The target is a bacterial protein containing a YbjN domain, and the binder designed against it was a 76-residue minibinder.

Target sequence: MSRGEPAPVRTSAAEIARFFRRYGWSFERLEGDTFRTGFRGKNAAFVALVRVTRHWVVFTVNPLLKAPDAGFGAATLRALAVANQHANLAKLGIDDDGDAFINVELPAEGFAFSHFVAALGALAHFADTLVVPLLQAQIVDDRRL

Starting binder: LDKAIAELAANSTVSPEKLRRALEEHMKKNGVALPDSEDEEYKKFPIIGDDPDVSPDMKQLLKMLLQRAEEEQAAQ

This is the structural model for those sequences.
């Protein structure tokens, strides 16, 4: 740590609440330093969670897509993997229940309002723009022909 | 959603009406809410617009995924 410079401060749920209010984004504070929020895009509407841990601020849409009973097929899984290559800041995956998710994880240390805006913006943008090609891939998988 | 359907239809022999029906059916099946959902929970959330920070790589990716899905459908 450089002398004369303050150590990076870990953000907190109180600071995240201030960021939500400053940005003007609707939210509900939940248990466990978790916030429920959401957004409406051009293609779909989404519920999102923001969770503060000791080391991470995690912005998540889960499910992005609920898995069908038989699980996701090859076209959808390939589309998820390809989308990861091109997503900025956000990542996509399959959770323990088999559902598709998208999230942004940033360090809690030195977390600033600009990071909050960037993370929510990336989450919202990529969730909305990616949901259509993922649904199209799911349509392909359902036809199996 | 209308813009996305128009883009899909432009690169497909399937009518926009068939594409919309299939997408909306899969939105329901896969738990994806419509952008204009009447659900009170969604009404309180902000509407996101065209963000000028959308990278060109992201736009190209969407085009590629749509084209690949169409090619796989045509091959079946």
């Amino acid at each position: 740590m450089s002398r004369g410079e303050p150590a990076p401060v870990r953000t907190s749920a109180a600071e995240i609440a201030r960021f939500f209010r400053r940005y003007g984004w609707s939210f509900e504070r939940l248990e466990g330093d978790t916030f429920r929020t959401g957004f409406r895009g051009k293609n779909a509407a989404f519920v999102a969670l923001v969770r503060v841990t000791r080391h991470w601020v995690v912005f998540t849409v889960n499910p992005l897509l609920k898995a069908p009973d038989a699980g996701f097929g090859a076209a959808t899984l390939r589309a998820l993997a390809v989308a990861n290559q091109h997503a900025n800041l956000a990542k996509l995956g399959i959770d323990d229940d088999g559902d598709a998710f998208i999230n942004v994880e940033l360090p809690a240390e030195g977390f600033a309002f600009s990071h909050f805006v960037a993370a929510l913006g990336a989450l919202a943008h990529f969730a909305d723009t990616l949901v259509v090609p993922l649904l199209q891939a799911q349509i392909v998988d359902d036809r199996r022909l | 959603l209308d813009k996305a359907i128009a883009e899909l239809a432009a690169n497909s022999t399937v009518s926009p009406e068939k594409l919309r029906r299939a997408l909306e059916e899969h939105m329901k099946k896969n738990g994806v809410a419509l952008p204009d959902s009447e659900d009170e929970e969604y009404k309180k959330f902000p509407i996101i617009g065209d963000d000028p920070d959308v990278s060109p790589d992201m736009k190209q990716l969407l085009k590629m995924l749509l084209q690949r899905a169409e090619e796989e459908q045509a091959a079946q």

The site spans two kinds of target surface. One is a set of strands and loops, including Trp25, Ser26 and the stretch from Arg36 to Val47. The other is helical, running from Ala124 to Asp142, with hydrophobic side chains such as Val132, Leu135 and Ile139 set among polar ones. The binder began as three helices, with a long loop between the second and third. All structures and outcomes here came from computational prediction, and none was measured in a laboratory. Each variant was built on, and compared with, the working design, meaning the best one so far.

The first variant combined Ala33→Ser and Asp50→Ser in the long loop with Leu65→Phe in the third helix. Ala33 had hydrogen-bonded backbone to backbone with target Ala45, Asp50 had formed a salt bridge with target Lys42, and Leu65 had rested against target Ala79, Val82 and Pro133. Predicted binding was weaker, and the variant was dropped. It could not be placed reliably on the target, so the lost charge and the bulkier ring remain only possible explanations.

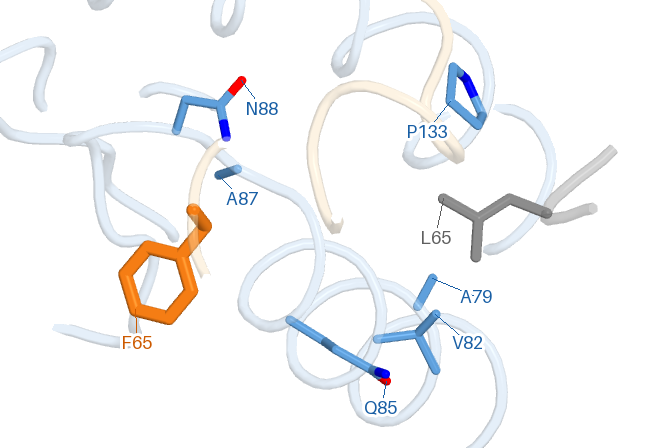
Leu65→Phe, overlaid on the earlier pose near target Ala79, Val82 and Pro133, with the old side chain gray, the new one orange and target residues blue. In every panel, a dashed line is a polar contact in that particular model; some don't hold up in repeat predictions, and the text doesn't count them.

Gly49→Asp added a charge at a loop position that had only grazed target Lys42. Predicted binding stayed about the same, and the mutation was not kept. The aspartate found no stable partner, and neighboring Asp50 lost its salt bridge. Binder Met58, Leu66 and Ala69 gained contacts with the target's helical surface, perhaps offsetting that loss.

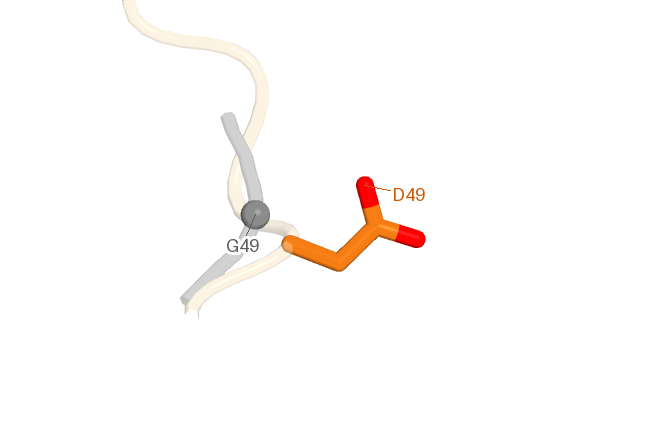
Gly49→Asp, with no target residue near enough to draw.

Leu8→Met, Met27→Glu and Gln73→Tyr altered one position in each helix. Leu8 and Gln73 had only brushed the target's helical surface, whereas Met27 had packed against target Ala44 and Leu135. This variant was rejected, with much weaker predicted binding and no trustworthy pose. Burying a glutamate in place of a hydrophobic methionine is a plausible cause, though the mutations were not tested separately.

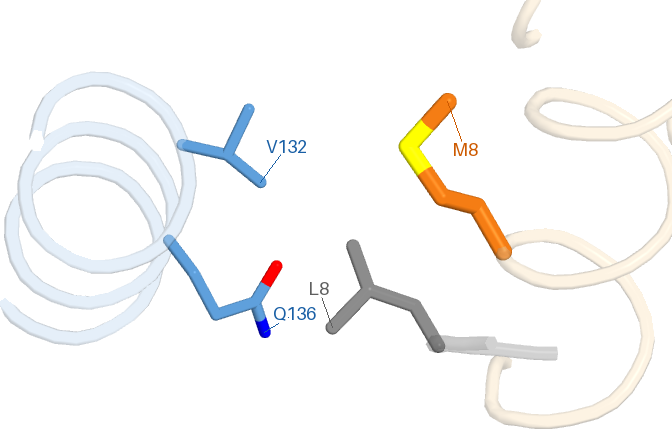
Leu8→Met, overlaid on the earlier pose beside target Val132 and Gln136.

Leu62→Phe enlarged a third-helix residue that lay against target Thr129, Leu130 and Pro133. There was no clear change in predicted binding, so leucine stayed. The ring touched target Gly121 instead, suggesting that this helix had no single strongly preferred placement.

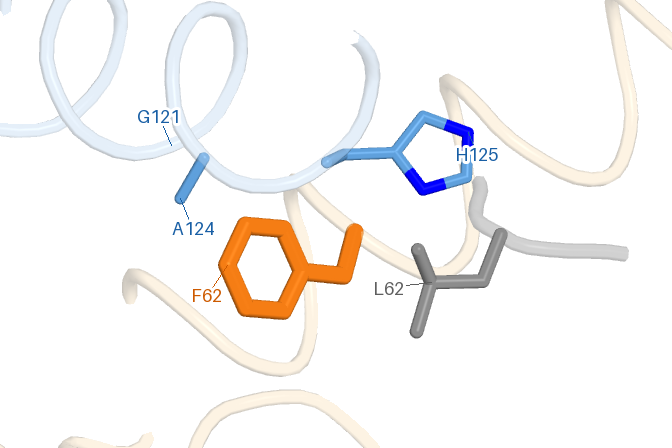
Leu62→Phe near target Gly121, Ala124 and His125, with the old binder overlaid on the new pose.

Further along that helix, Glu72→Trp replaced a residue in marginal contact with target Ala75, Arg78 and Val140. Predicted binding was essentially unchanged, and the working design stood. Tryptophan did pack against target Ala74 and Arg78, a reminder that an added contact need not improve an interface.

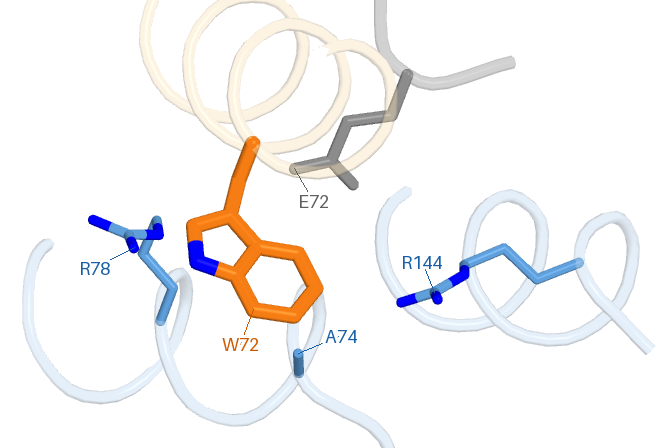
Glu72→Trp near target Ala74, Arg78 and Arg144, with the old binder overlaid on the new pose.

His26→Phe changed a second-helix residue that had packed against target Gln138 and Ile139 and hydrogen-bonded to target Asp142. Predicted binding became much stronger, and this variant became the working design. Phenylalanine gave up the hydrogen bond but kept the packing and reached target Leu135 as well. A nonpolar ring probably suits this patch better than histidine, whose polar nitrogens are costly to bury.

The binder also shifted on the target. Its first helix and N-terminus lost their contacts, while Asn30 gained a hydrogen bond to target Gln138, Asp51 a salt bridge to target Lys42, and Ser55 a hydrogen bond to target Asn43. Some of the benefit may have come from this rearrangement.

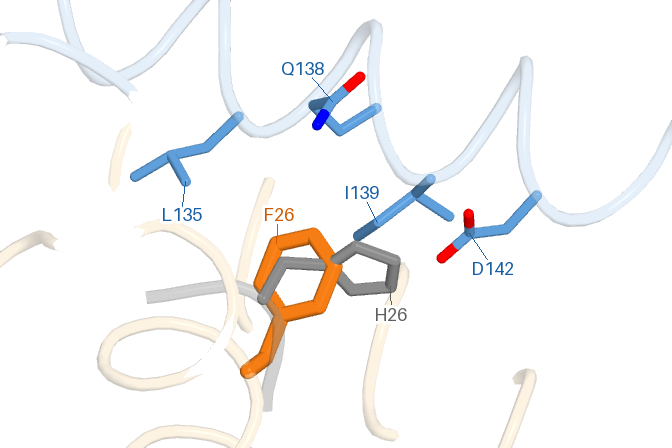
His26→Phe among target Leu135, Gln138, Ile139 and Asp142.

Thr13→Ser removed a methyl group from a loop residue with no lasting target contact. Predicted binding held level, and threonine was retained. Serine made no steady contact either, which likely explains the indifference.

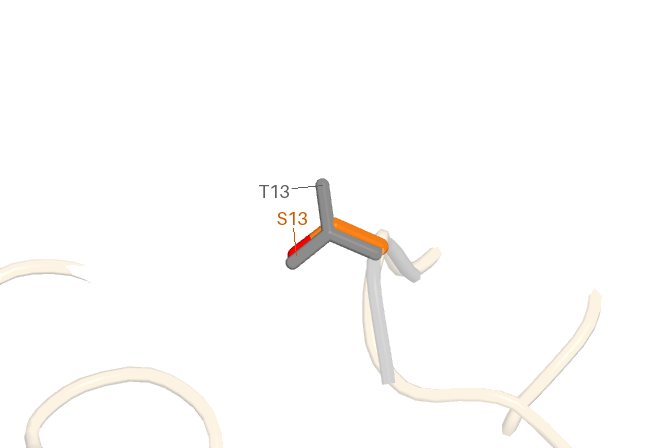
Thr13→Ser, with no target residue close enough to show.

Tyr42→Phe, Lys44→Asp and Arg68→Lys came together. Tyr42 had lain on target Ala45, Phe46 and Val47, with a backbone hydrogen bond to target Arg40. Lys44 had a backbone hydrogen bond to target Ser26, and Arg68 a salt bridge to target Asp142. The set made little difference to predicted binding and was left behind. Phe42 reproduced the tyrosine's contacts, so the hydroxyl looked dispensable. The bonds at binder positions 44 and 68 faded, while Glu41 gained contact with target Val47.

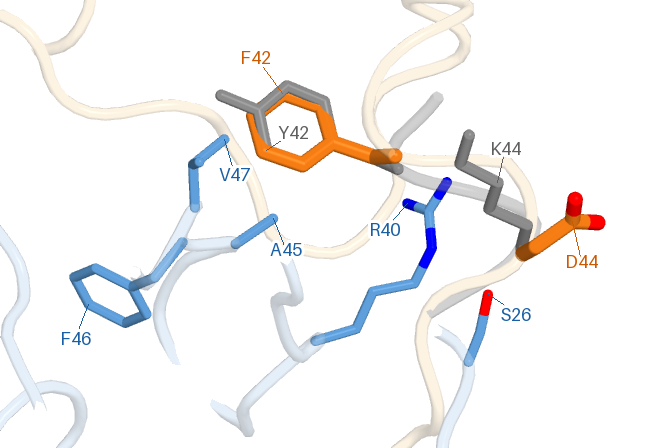
Tyr42→Phe and Lys44→Asp with target Ser26, Arg40, Ala45, Phe46 and Val47.

Gln67→Asp put a negative charge on a third-helix position that just reached target Arg143. Predicted binding was similar, and the mutation was not adopted. No salt bridge formed, perhaps because aspartate is too short to span the gap.

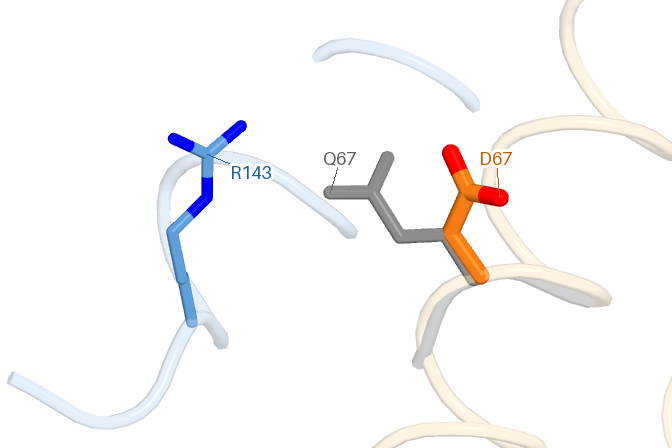
Gln67→Asp near target Arg143.

Another variant carried Asn30→Gly, Pro35→Leu and Leu61→Ala. Asn30, in the second helix, had packed against target Leu65 and Leu135 and hydrogen-bonded to target Lys66 and Gln138. Pro35 had sat on the target's Lys42–Ala44 loop. Leu61, in the shifted pose, had nestled among target Val132, Leu135, Gln136 and Ile139. Much weaker predicted binding ruled this variant out, and no dependable pose emerged. Two well-packed side chains had been cut back and a rigid proline removed, and any of these could have been responsible.

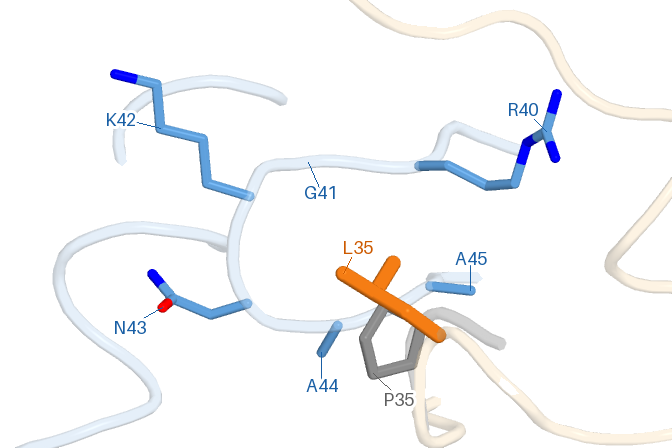
Pro35→Leu beside the target stretch from Arg40 to Ala45.

Asp57→Leu made a third-helix position hydrophobic. The aspartate had touched target Val132 and formed a backbone hydrogen bond to target Gln136. Predicted binding scarcely moved, so aspartate remained. Leucine kept both contacts and added target Pro133, but binder Leu61 lost touch with Val132, so one contact may simply have replaced another.

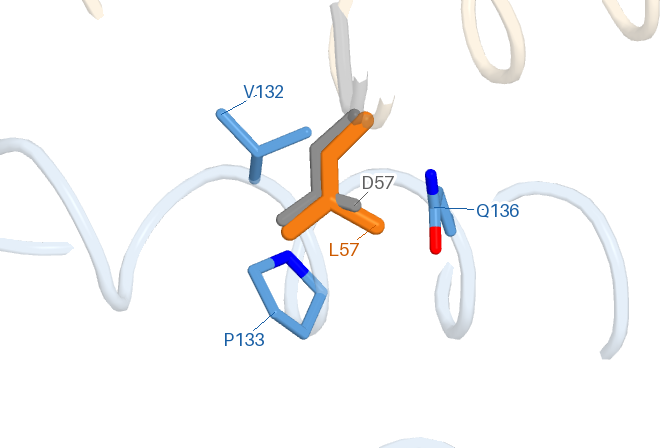
Asp57→Leu with target Val132, Pro133 and Gln136.

Arg68→Ala removed the side chain that paired with target Asp142. The variant was comparable in predicted binding and was set aside. Alanine only skimmed target Arg143, and binder Phe26 lost its contact with target Gln138. The salt bridge apparently contributed little, as is common where water competes for surface charges.

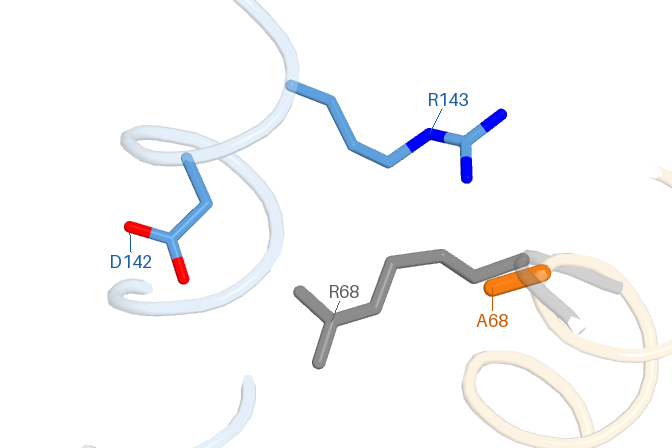
Arg68→Ala near target Asp142 and Arg143.

In the long loop, Asp51→Ser took away the charge that paired with target Lys42. Predicted binding was about as before, and the working design kept Asp51. Serine hardly reached the lysine, so this salt bridge also seemed optional.

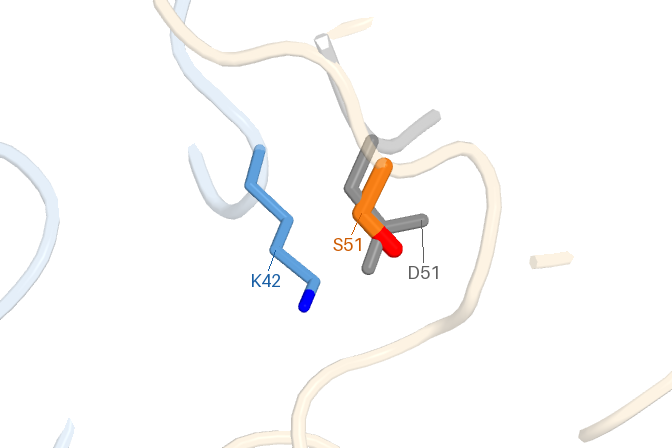
Asp51→Ser beside target Lys42.

Tyr42→Lys, Ile47→Val and Gln67→Arg were tried as a group. Tyr42 had covered target Ala45 through Val47, Ile47 had leaned on target Arg40, and Gln67 had lightly touched target Arg143. No appreciable change in predicted binding followed, and none was carried forward. Binder Lys42 lost the ring's packing but kept the backbone hydrogen bond to target Arg40. Val47 of the binder still touched that arginine, and Arg67 had no steady partner. The loop's hold at position 42 may therefore depend more on its backbone than on its side chain.

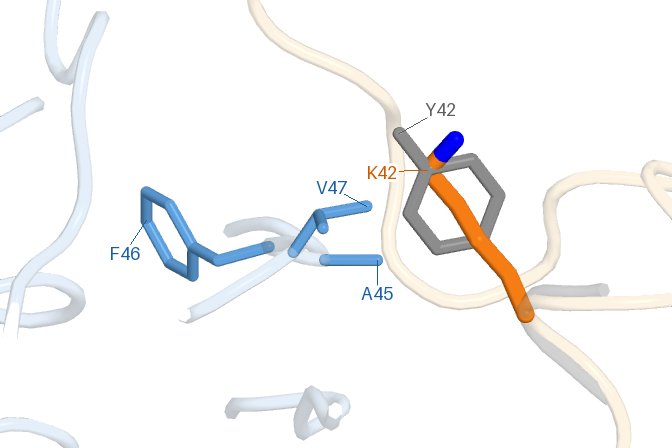
Tyr42→Lys with target Ala45, Phe46 and Val47.

Leu65→Lys introduced a charge where the binder's third helix now packed against target Ile139. Predicted binding was far weaker, and leucine stayed. Lysine still touched Ile139, but its charged tip was probably poorly accommodated by that hydrophobic surface. Binder Arg68 also came close to target Arg143, adding possible repulsion. A contact can persist even when its chemistry is unfavorable.

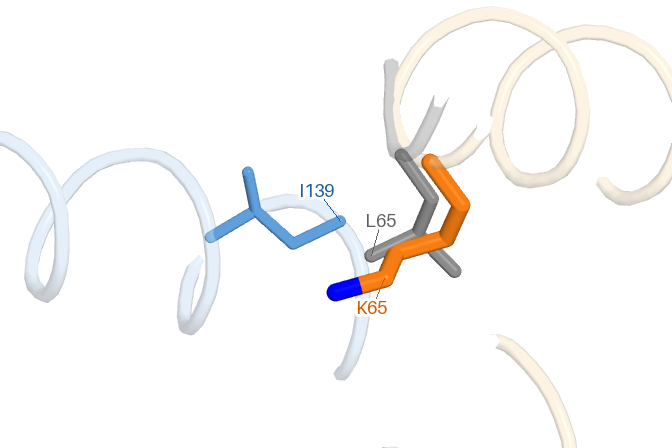
Leu65→Lys against target Ile139.

Lys43→Arg exchanged one positive side chain for another at a loop residue with a backbone hydrogen bond to target Arg40. The exchange was roughly neutral for predicted binding and was not retained. The new residue made only glancing contact with Arg40, suggesting that this bond mattered little.

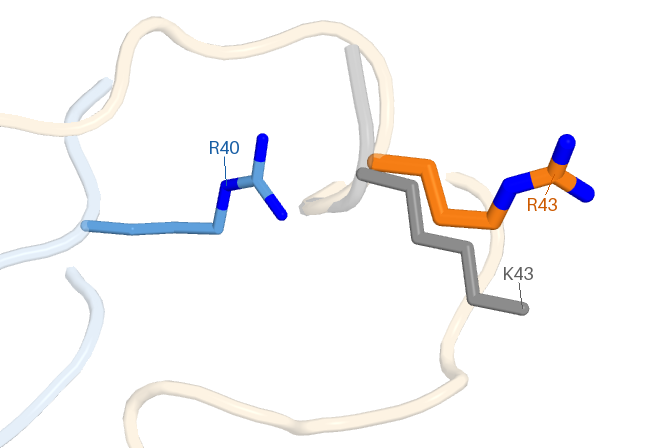
Lys43→Arg near target Arg40.

Ile47→Glu, Asp57→Glu and Arg68→Lys changed residues that had contacted target Arg40, target Val132 and Gln136, and target Asp142, respectively. Predicted binding remained much the same, as did the working design. Glu47 added a salt bridge to Arg40, Glu57 preserved the aspartate's contacts, and Lys68 lost the bridge to Asp142. Since removing that bridge had already proved neutral, the new one probably offered little too.

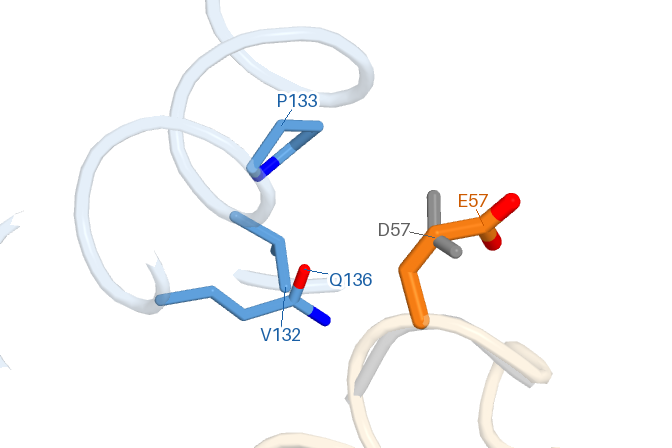
Asp57→Glu with target Val132, Pro133 and Gln136.

Glu38→Asp, Lys44→Gly and Gly49→Asp all fell in the long loop. Glu38 and Gly49 had no steady target contacts, and Lys44 had its backbone hydrogen bond to target Ser26. Predicted binding was stronger, and all three entered the working design. Asp38 still had no partner, Gly44 kept the hydrogen bond, and Asp49 packed against target Lys42, though close to the like charge of target Asp128. Binder Glu41 gained packing on target Val47, while Ala33 lost its packing on target Ala45.

Glycine may have let the loop settle more comfortably, or Asp49 may have benefited from the nearby lysine. The contacts do not settle the question, and Gly49→Asp alone had been neutral in the earlier pose.

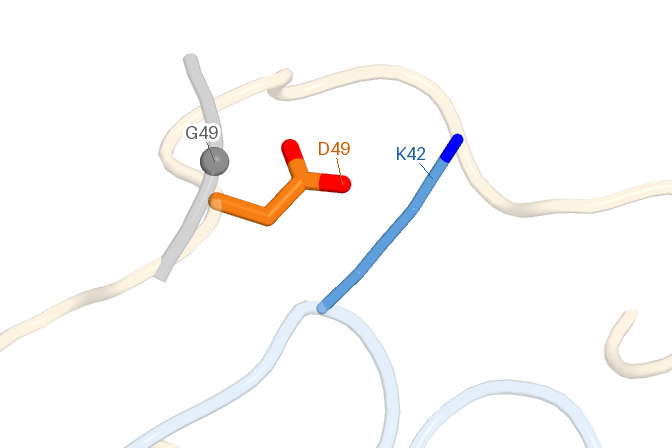
Gly49→Asp beside target Lys42.

Tyr42→Gln, Phe45→Thr and Asp49→Thr placed smaller, uncharged polar residues along the same loop. Tyr42 had packed on target Ala45 through Val47, Phe45 on target Thr37, Gly38, Phe39 and Val47, and Asp49 on target Lys42. With weaker predicted binding, the variant was discarded. Gln42 kept its backbone bond but packed only on Ala45. Thr45 lost Thr37 and Val47 while gaining a hydrogen bond to target Arg40, and Thr49 still touched Lys42. Because an earlier variant had tolerated losing the ring at position 42, removing Phe45 or both rings together is a reasonable suspect, although Asp49 may also have mattered.

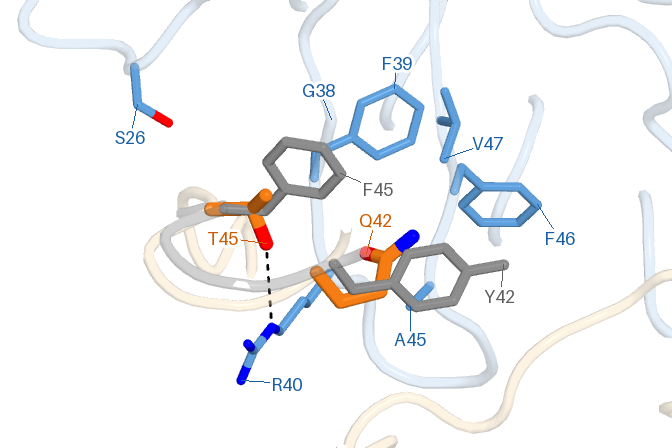
Phe45→Thr and Tyr42→Gln with target Gly38, Phe39, Arg40 and Ala45 through Val47.

The best design overall carried His26→Phe, Glu38→Asp, Lys44→Gly and Gly49→Asp. Its interface was modelled with confidence, and its predicted binding was much stronger than that of the starting binder.

Final binder: LDKAIAELAANSTVSPEKLRRALEEFMKKNGVALPDSDDEEYKGFPIIDDDPDVSPDMKQLLKMLLQRAEEEQAAQ

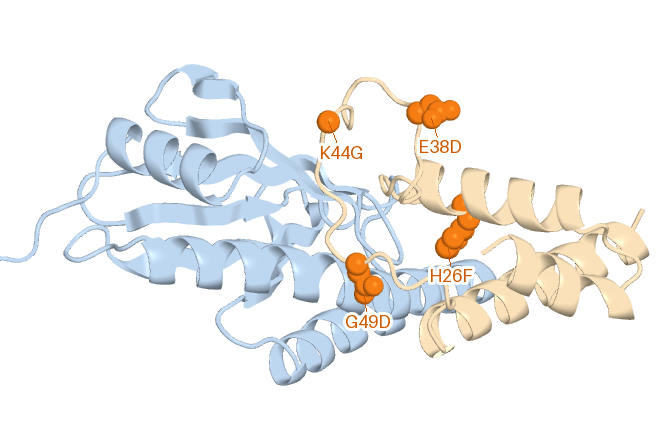
The final complex, with the target pale blue, the binder pale orange and the side chains that differ from the start as orange spheres.

For this target, the predictions favored hydrophobic cover over the helical patch around Leu135 and Ile139. The clearest evidence was for a nonpolar ring at binder position 26 and for leucine over lysine at position 65. Binder Leu61, Asn30 and Pro35 also looked worth preserving, although they were only changed together.

Along the target's strands, the favored designs used an extended loop, with backbone hydrogen bonds from binder Ala33 to target Ala45 and from binder Pro46 and Ile48 to target Arg40. Binder Phe45 and Ile48 supplied hydrophobic packing, and the combination of Asp38, Gly44 and Asp49 was preferred as a set. Binder positions 47, 51, 57, 67 and 68 tolerated substitution, and individual surface salt bridges counted for little. The predictions argued against placing a charge on the hydrophobic patch, trimming several well-packed side chains at once, or replacing both of the loop's aromatic rings with polar groups.